# A nanobody against a DUF4440 domain: reading an interface one substitution at a time

The target is a DUF4440 domain-containing protein from Pseudomonas; the name marks a family catalogued as a domain of unknown function. The chain shown may be one domain of a longer protein.

Target sequence: MDHLTQAMLHKDIAQLQALTADNLTYGHSSGKIQNKQEFIADIETGRSGFKTLEMQKQTIIMNGDTALVRNHFSAQAVNSGVEVPTEIENFQVWQKQKGKWLLIGRQAYKF

The binder is a nanobody, a single antibody domain that usually meets its target through three loops, CDR1, CDR2 and CDR3. Its residues are numbered sequentially along the chain shown, not by an antibody scheme.

Starting nanobody sequence: QVQLQESGGGLVQPGGSLRLSCAASGTTFSGDAIGWYRQAPGKERELVASIFLGTMKFYAESVEGRFTISRDNVKNTLYLQMNSLKPEDTAMYYCRDWDTDSWGQGTQVTVSS

Predicted complex (target, then binder):
Amino acid sequence: MDHLTQAMLHKDIAQLQALTADNLTYGHSSGKIQNKQEFIADIETGRSGFKTLEMQKQTIIMNGDTALVRNHFSAQAVNSGVEVPTEIENFQVWQKQKGKWLLIGRQAYKF
Amino acid sequence: QVQLQESGGGLVQPGGSLRLSCAASGTTFSGDAIGWYRQAPGKERELVASIFLGTMKFYAESVEGRFTISRDNVKNTLYLQMNSLKPEDTAMYYCRDWDTDSWGQGTQVTVSS
């Protein structure tokens, strides 16, 4: 289980802050787009949460200081206490900044 | 500067196995973005397998199910376990560290028919 997935599943706010860029854009399949503060606040407050979370069928393209990650986001979400089965596609952009890889963009989508 | 040294290449018959190793020297292996490329004669270098952020793994379609990438964090060593080898796997294999933009010198894998 990768560090981002672990941090989201376990509500590890310090690790979420360490893995995400200050200019993060975090897009949902609904079309909602969050910044870093909004994304982390939803996890911290329990508006977004997970009983289970798994990233499946993961592919990675490395291009210099940029990594493009595609996977299937499979979860039993717990949103404000309500369990919601979630199966979505996930695209992430990571960038190396000052020797560290940070998530700068994520977009979920459904077929 | 990180210097990368591959080992474990050699001559093997089709269906055989090899394990490649890549060790870092000089400074610590960063470990966040590392992998294996290969280059057959007359072809461009291609990505074979990679690890990103410790656990996010990628395999080229041509090797998926036969090759396994792994890392020993204690020994600071990257491995490529290559099973069910085919003549098409014949190439020079290179270790790559994207964190330091470093390449190894390569180790030859030859799968003879």

The site is largely a greasy face of β-strands. Target residues I60, M62, A67, V69, W94 and W101 form its core, with polar or charged neighbors such as D2, Q58 and K96 around it. In the starting nanobody, F52 of CDR2 lies against all six core residues. L53, M56 and F58 extend that loop's contact, while T55 hydrogen-bonds to the backbone of target D2. A33 of CDR1 touches W101, and W98 and D99 of CDR3 sit near M62, K96 and W101.

Every structure and every outcome below comes from a computer model's prediction; no assay has measured binding. Each mutant is built on the incumbent, the best design so far, and compared with it.

1. The first mutant carries the substitution D99P in CDR3. In comparison to the incumbent, it shows a predicted loss of affinity for the target. In the incumbent, the backbone of D99 hydrogen-bonds to target K96, and the residue also hydrogen-bonds to target W101. The model does not place the mutant reliably, so its new contacts cannot be described. Proline's side chain has no polar group, which probably costs the bond to W101. The incumbent stays.

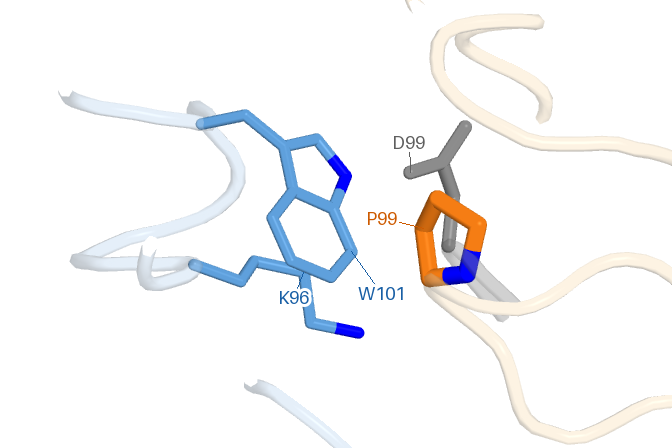
D99P laid onto the earlier design's pose, with the old side chain in gray, the new one in orange, and target residues K96 and W101 in blue. These views use one predicted model apiece and draw its polar contacts as dashes; a bond that most other predictions lack is treated as absent in the text.

2. The binder is altered by A33G, in CDR1. Its predicted grip on the target is thereby loosened. The methyl group of A33 rests against target W101. Glycine has no side chain to put there, which may explain the loss, although the mutant's pose is too uncertain to confirm it. A33 is kept.

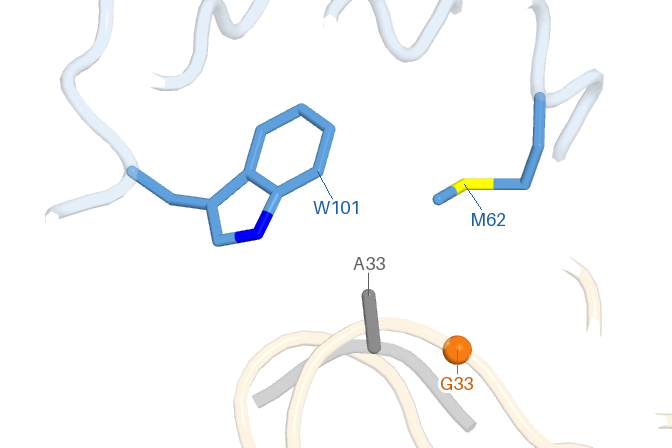
A33G in close-up, with target residues M62 and W101.

3. The next mutant tests F52E, in the middle of CDR2. Predicted verdict: loss. F52 touches I60, M62, A67, V69, W94 and W101 of the target, an almost wholly nonpolar surface. Glutamate would bring a negative charge to it, a poor match that likely accounts for the result. No dependable pose emerges for the mutant, and F52 remains.

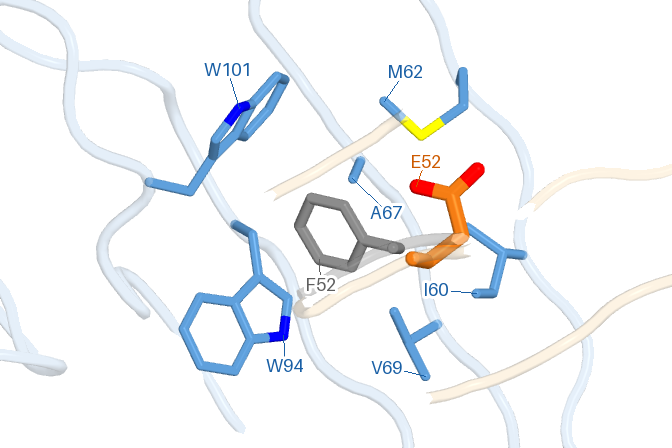
F52E laid onto the earlier design's pose, with target residues I60, M62, A67, V69, W94 and W101.

4. The same position now receives F52I. The interaction made by this mutant loses much of its strength against the incumbent, by prediction. Isoleucine is nonpolar, like the residue it replaces, so greasiness alone does not seem to be enough. It lacks the flat aromatic ring that F52 lays across the six core residues, and that is a plausible reason. Again the model settles on no trustworthy pose, and F52 is retained.

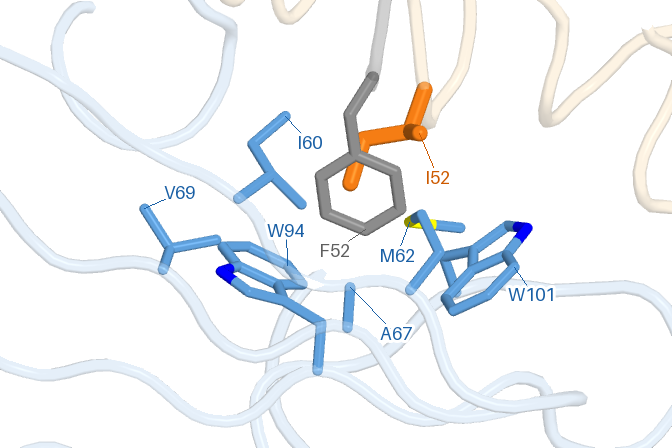
F52I in close-up, with target residues I60, M62, A67, V69, W94 and W101.

5. Further along CDR2, the substitution is M56W. With the incumbent as the baseline, it raises predicted affinity for the target. M56 touches D2, Q58 and V69. W56 keeps all three, adds M55, Q92 and W94, and hydrogen-bonds to D2. Tryptophan offers a broad nonpolar surface together with a polar N–H group, which suits a patch where greasy and polar residues mix. M56W is carried forward, and the mutant becomes the incumbent.

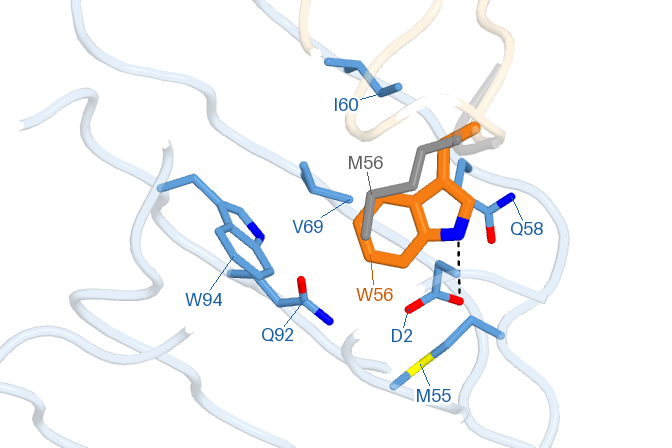
M56W in close-up, with target residues D2, M55, Q58, I60, V69, Q92 and W94.

6. Attention moves to CDR1 with D32W. In comparison to the incumbent, the mutant shows a predicted gain in affinity for the target. D32 makes only marginal contact with target W101. W32 lies against W101 and also reaches H3 and L19, two helix residues of the target. The larger aromatic surface probably drives the gain. D32W joins M56W in the new incumbent.

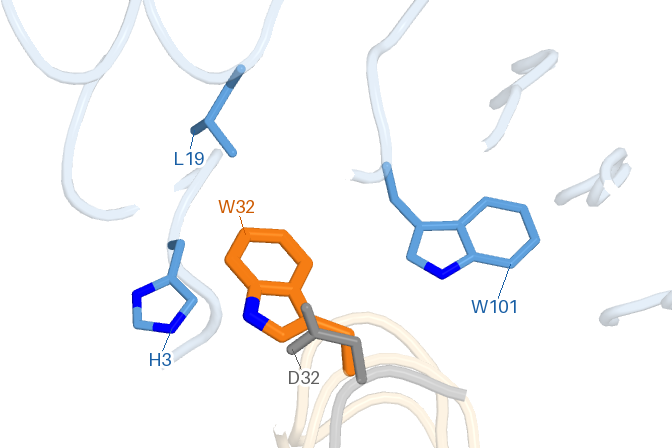
D32W in close-up, with target residues H3, L19 and W101.

7. The binder is altered by W98F, in CDR3. Its predicted grip on the target is thereby greatly loosened. Yet the listed contacts do not change: both W98 and F98 touch target M62, and both hydrogen-bond to K96 through the backbone. The contacts therefore do not explain the loss. Phenylalanine is smaller than tryptophan and has no N–H group, but which difference matters is unclear. W98 stays.

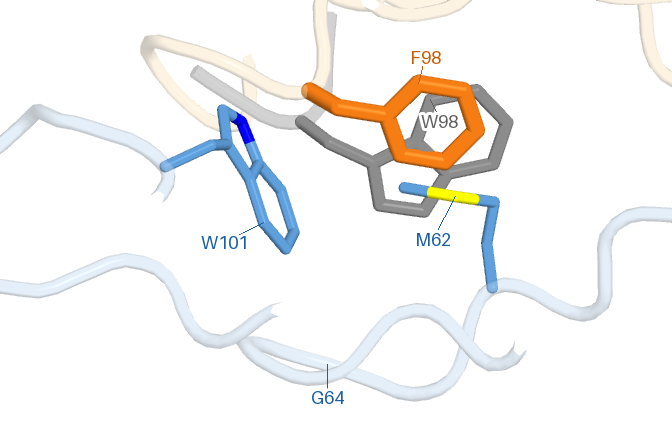
W98F in close-up, with target residues M62, G64 and W101.

8. D99P returns, this time on an incumbent that carries W56 and W32. Predicted verdict: a large loss. As before, D99 hydrogen-bonds to W101 and, through its backbone, to K96, and as before the mutant has no reliable pose. The same inference holds: proline's nonpolar side chain cannot replace the polar contact with W101. D99 is kept.

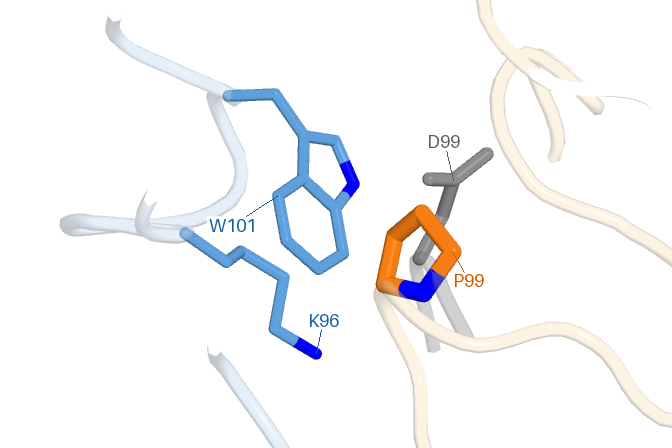
D99P on the later design, laid onto the earlier design's pose, with target residues K96 and W101.

9. Position 33 is tried with a large side chain, A33Y. The interaction made by this mutant is predicted to be far weaker than the incumbent's. A33 fits against target W101 with a single methyl group, and tyrosine is much bulkier. Crowding is a reasonable guess, but the pose is too uncertain to show it. With glycine also unfavorable here, alanine's size appears to suit the spot, and A33 remains.

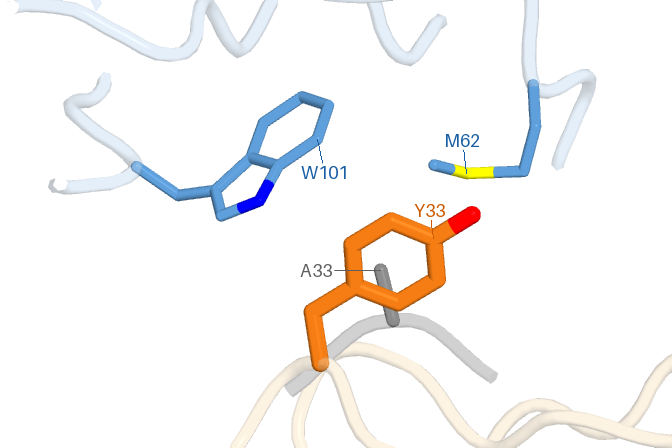
A33Y in close-up, with target residues M62 and W101.

10. The substitution S50G falls at the start of CDR2. With the incumbent as the baseline, it raises predicted affinity for the target by a large margin. Neither S50 nor G50 holds a steady contact with the target, so any benefit must be indirect. Elsewhere, W32 gains a hydrogen bond to H3, W56 reaches I60 and F58 reaches M62, while F58 leaves T59 and D99 loses its backbone bond to K96. Glycine's small size may let neighboring residues settle differently, but the contacts do not prove it. S50G is carried forward.

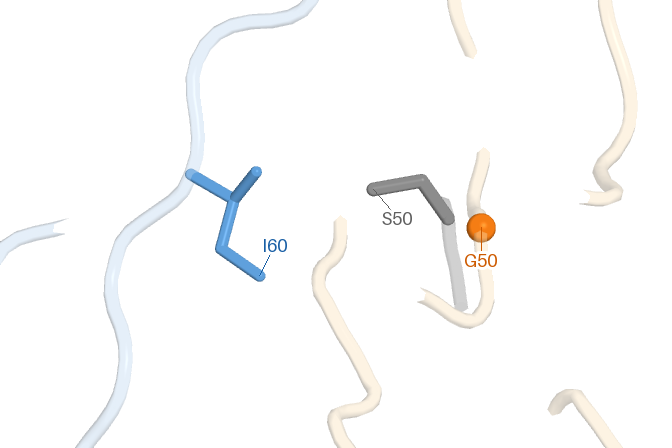
S50G in close-up, with target residue I60.

11. D99N keeps the shape of the side chain but removes its charge. In comparison to the incumbent, the mutant shows practically no change in predicted affinity for the target. D99 hydrogen-bonds to target W101, whereas the N99 side chain bonds to the backbone of G99, and W98 now touches W101. One polar contact seems to stand in for another. The incumbent keeps D99.

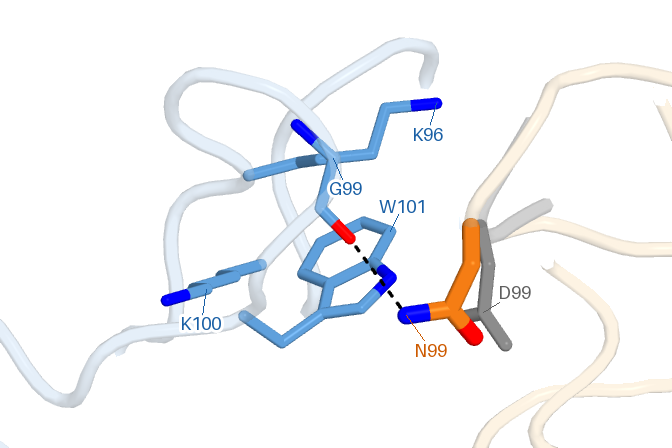
D99N in close-up, with target residues K96, G99, K100 and W101.

12. The binder is altered by F52V. Its predicted grip on the target is thereby greatly loosened. F52 still covers all six core residues, and valine is both smaller and without a ring. That probably leaves much of the greasy surface unfilled, though the model gives no dependable pose to check. F52 stays.

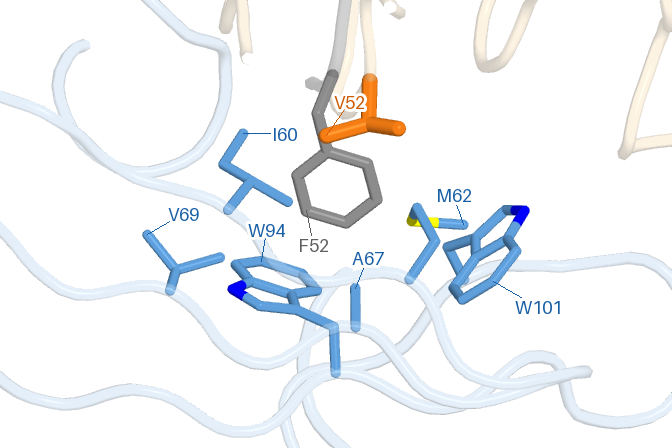
F52V in close-up, with target residues I60, M62, A67, V69, W94 and W101.

13. G54F places an aromatic ring in CDR2. Predicted verdict: about neutral. G54 hardly meets target H3, while F54 rests against it. At the same time W32 loses its hydrogen bond to H3, so the exchange may roughly balance. The incumbent keeps G54.

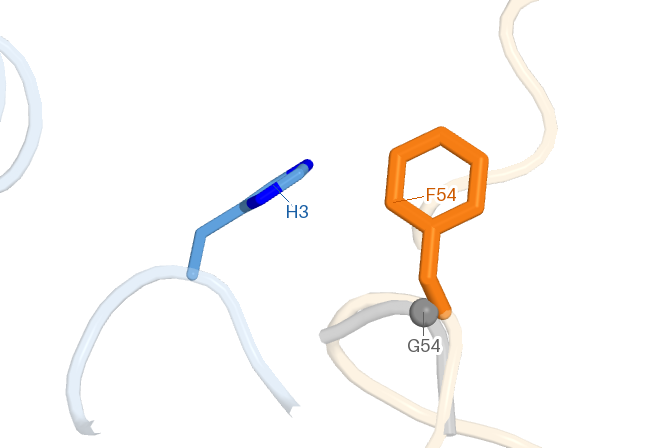
G54F in close-up, with target residue H3.

14. L53I swaps one branched nonpolar side chain for another. The interaction made by this mutant roughly keeps the strength of the incumbent, by prediction. L53 touches target D2 and W94; I53 keeps only W94. W56 gains contact with W94, and W32 loses its hydrogen bond to H3. The similar size and greasiness of the two residues fit the small effect. L53 is retained.

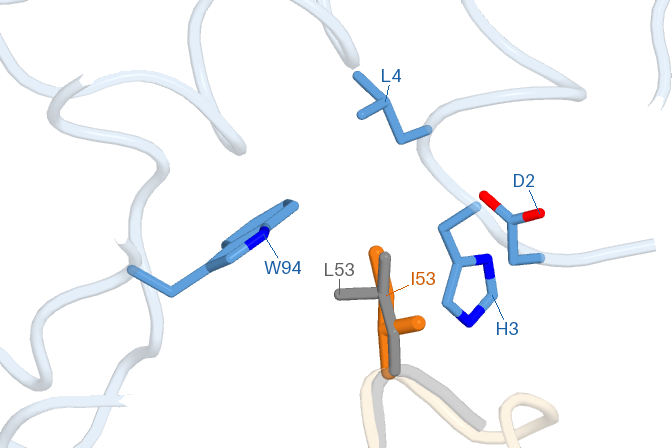
L53I in close-up, with target residues D2, H3, L4 and W94.

15. Position 54 is revisited with G54L. With the incumbent as the baseline, it keeps predicted affinity for the target about level. L54 touches H3, as F54 did, and here no other contact is lost. Extra nonpolar contact with H3 from this position thus appears to be worth little. G54 remains.

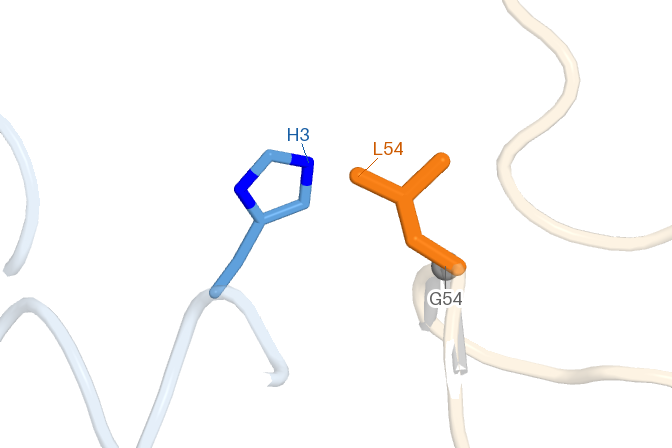
G54L in close-up, with target residue H3.

16. F52W offers a larger aromatic side chain at the center of CDR2. In comparison to the incumbent, the mutant shows a large predicted loss of affinity for the target. W52 still touches all six core residues, and D99 regains its backbone bond to K96. However, W32 loses its hydrogen bond to H3 and its contact with L19, and T55 loses its bond to the backbone of D2. The added bulk may disturb these neighbors. F52 is kept.

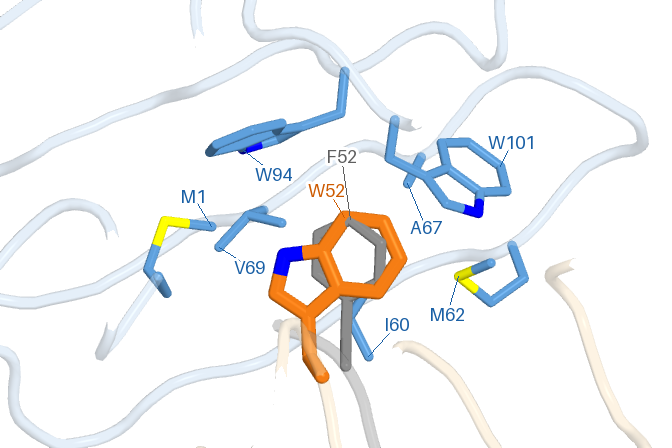
F52W in close-up, with target residues M1, I60, M62, A67, V69, W94 and W101.

17. The last mutant carries F52L. Its predicted grip on the target is thereby greatly loosened. Of the six core residues F52 touches, L52 keeps only I60, and a new contact between W56 and W94 does not make up the difference. Leucine is nonpolar but has no ring to spread over this surface, a likely cause. The incumbent stands.

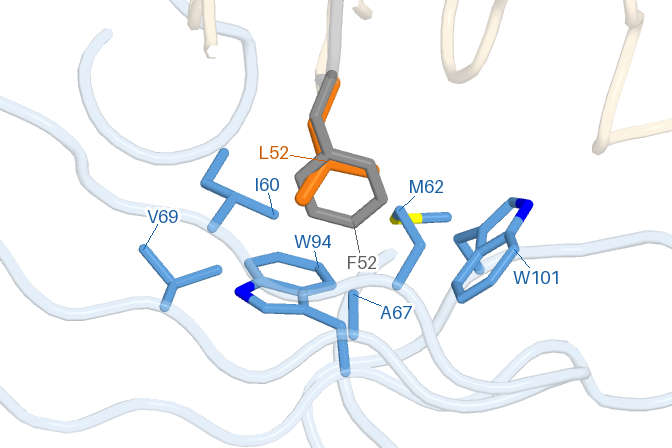
F52L in close-up, with target residues I60, M62, A67, V69, W94 and W101.

The overall best design is therefore the starting nanobody with M56W, D32W and S50G, and its predicted affinity is far better than the start's.

Final nanobody sequence: QVQLQESGGGLVQPGGSLRLSCAASGTTFSGWAIGWYRQAPGKERELVAGIFLGTWKFYAESVEGRFTISRDNVKNTLYLQMNSLKPEDTAMYYCRDWDTDSWGQGTQVTVSS

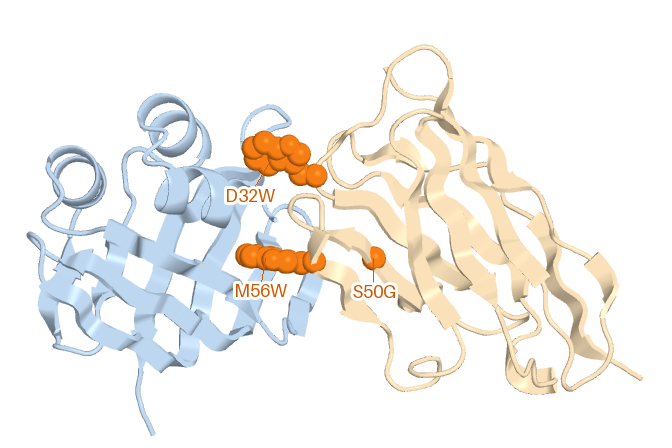
The whole final complex, with the target in pale blue, the binder in pale orange, and the side chains that differ from the start as orange spheres.

What does this target want from a binder? The predictions favor a phenylalanine at position 52, set against I60, M62, A67, V69, W94 and W101. Glutamate, isoleucine, valine, leucine and tryptophan all fare worse there, so the site seems to call for an aromatic ring of that size, without charge or extra bulk. Around it, the predictions favor tryptophan at 56, beside D2 and its neighbors, and at 32, over H3, L19 and W101.

Position 33 is best left as alanine, since both a smaller and a much larger residue are predicted to weaken binding. W98 is worth keeping even though its contacts do not show why. At 99, a polar side chain is favored: aspartate and asparagine perform about alike, while proline is to be avoided. Positions 53 and 54 tolerate the nonpolar changes tried but gain nothing clear from them. Glycine at 50 is strongly favored in the one setting tested, with W32 and W56 already present, and whether it would help without them is unknown. T55 and F58 also touch the target, but neither was varied, so their importance remains open.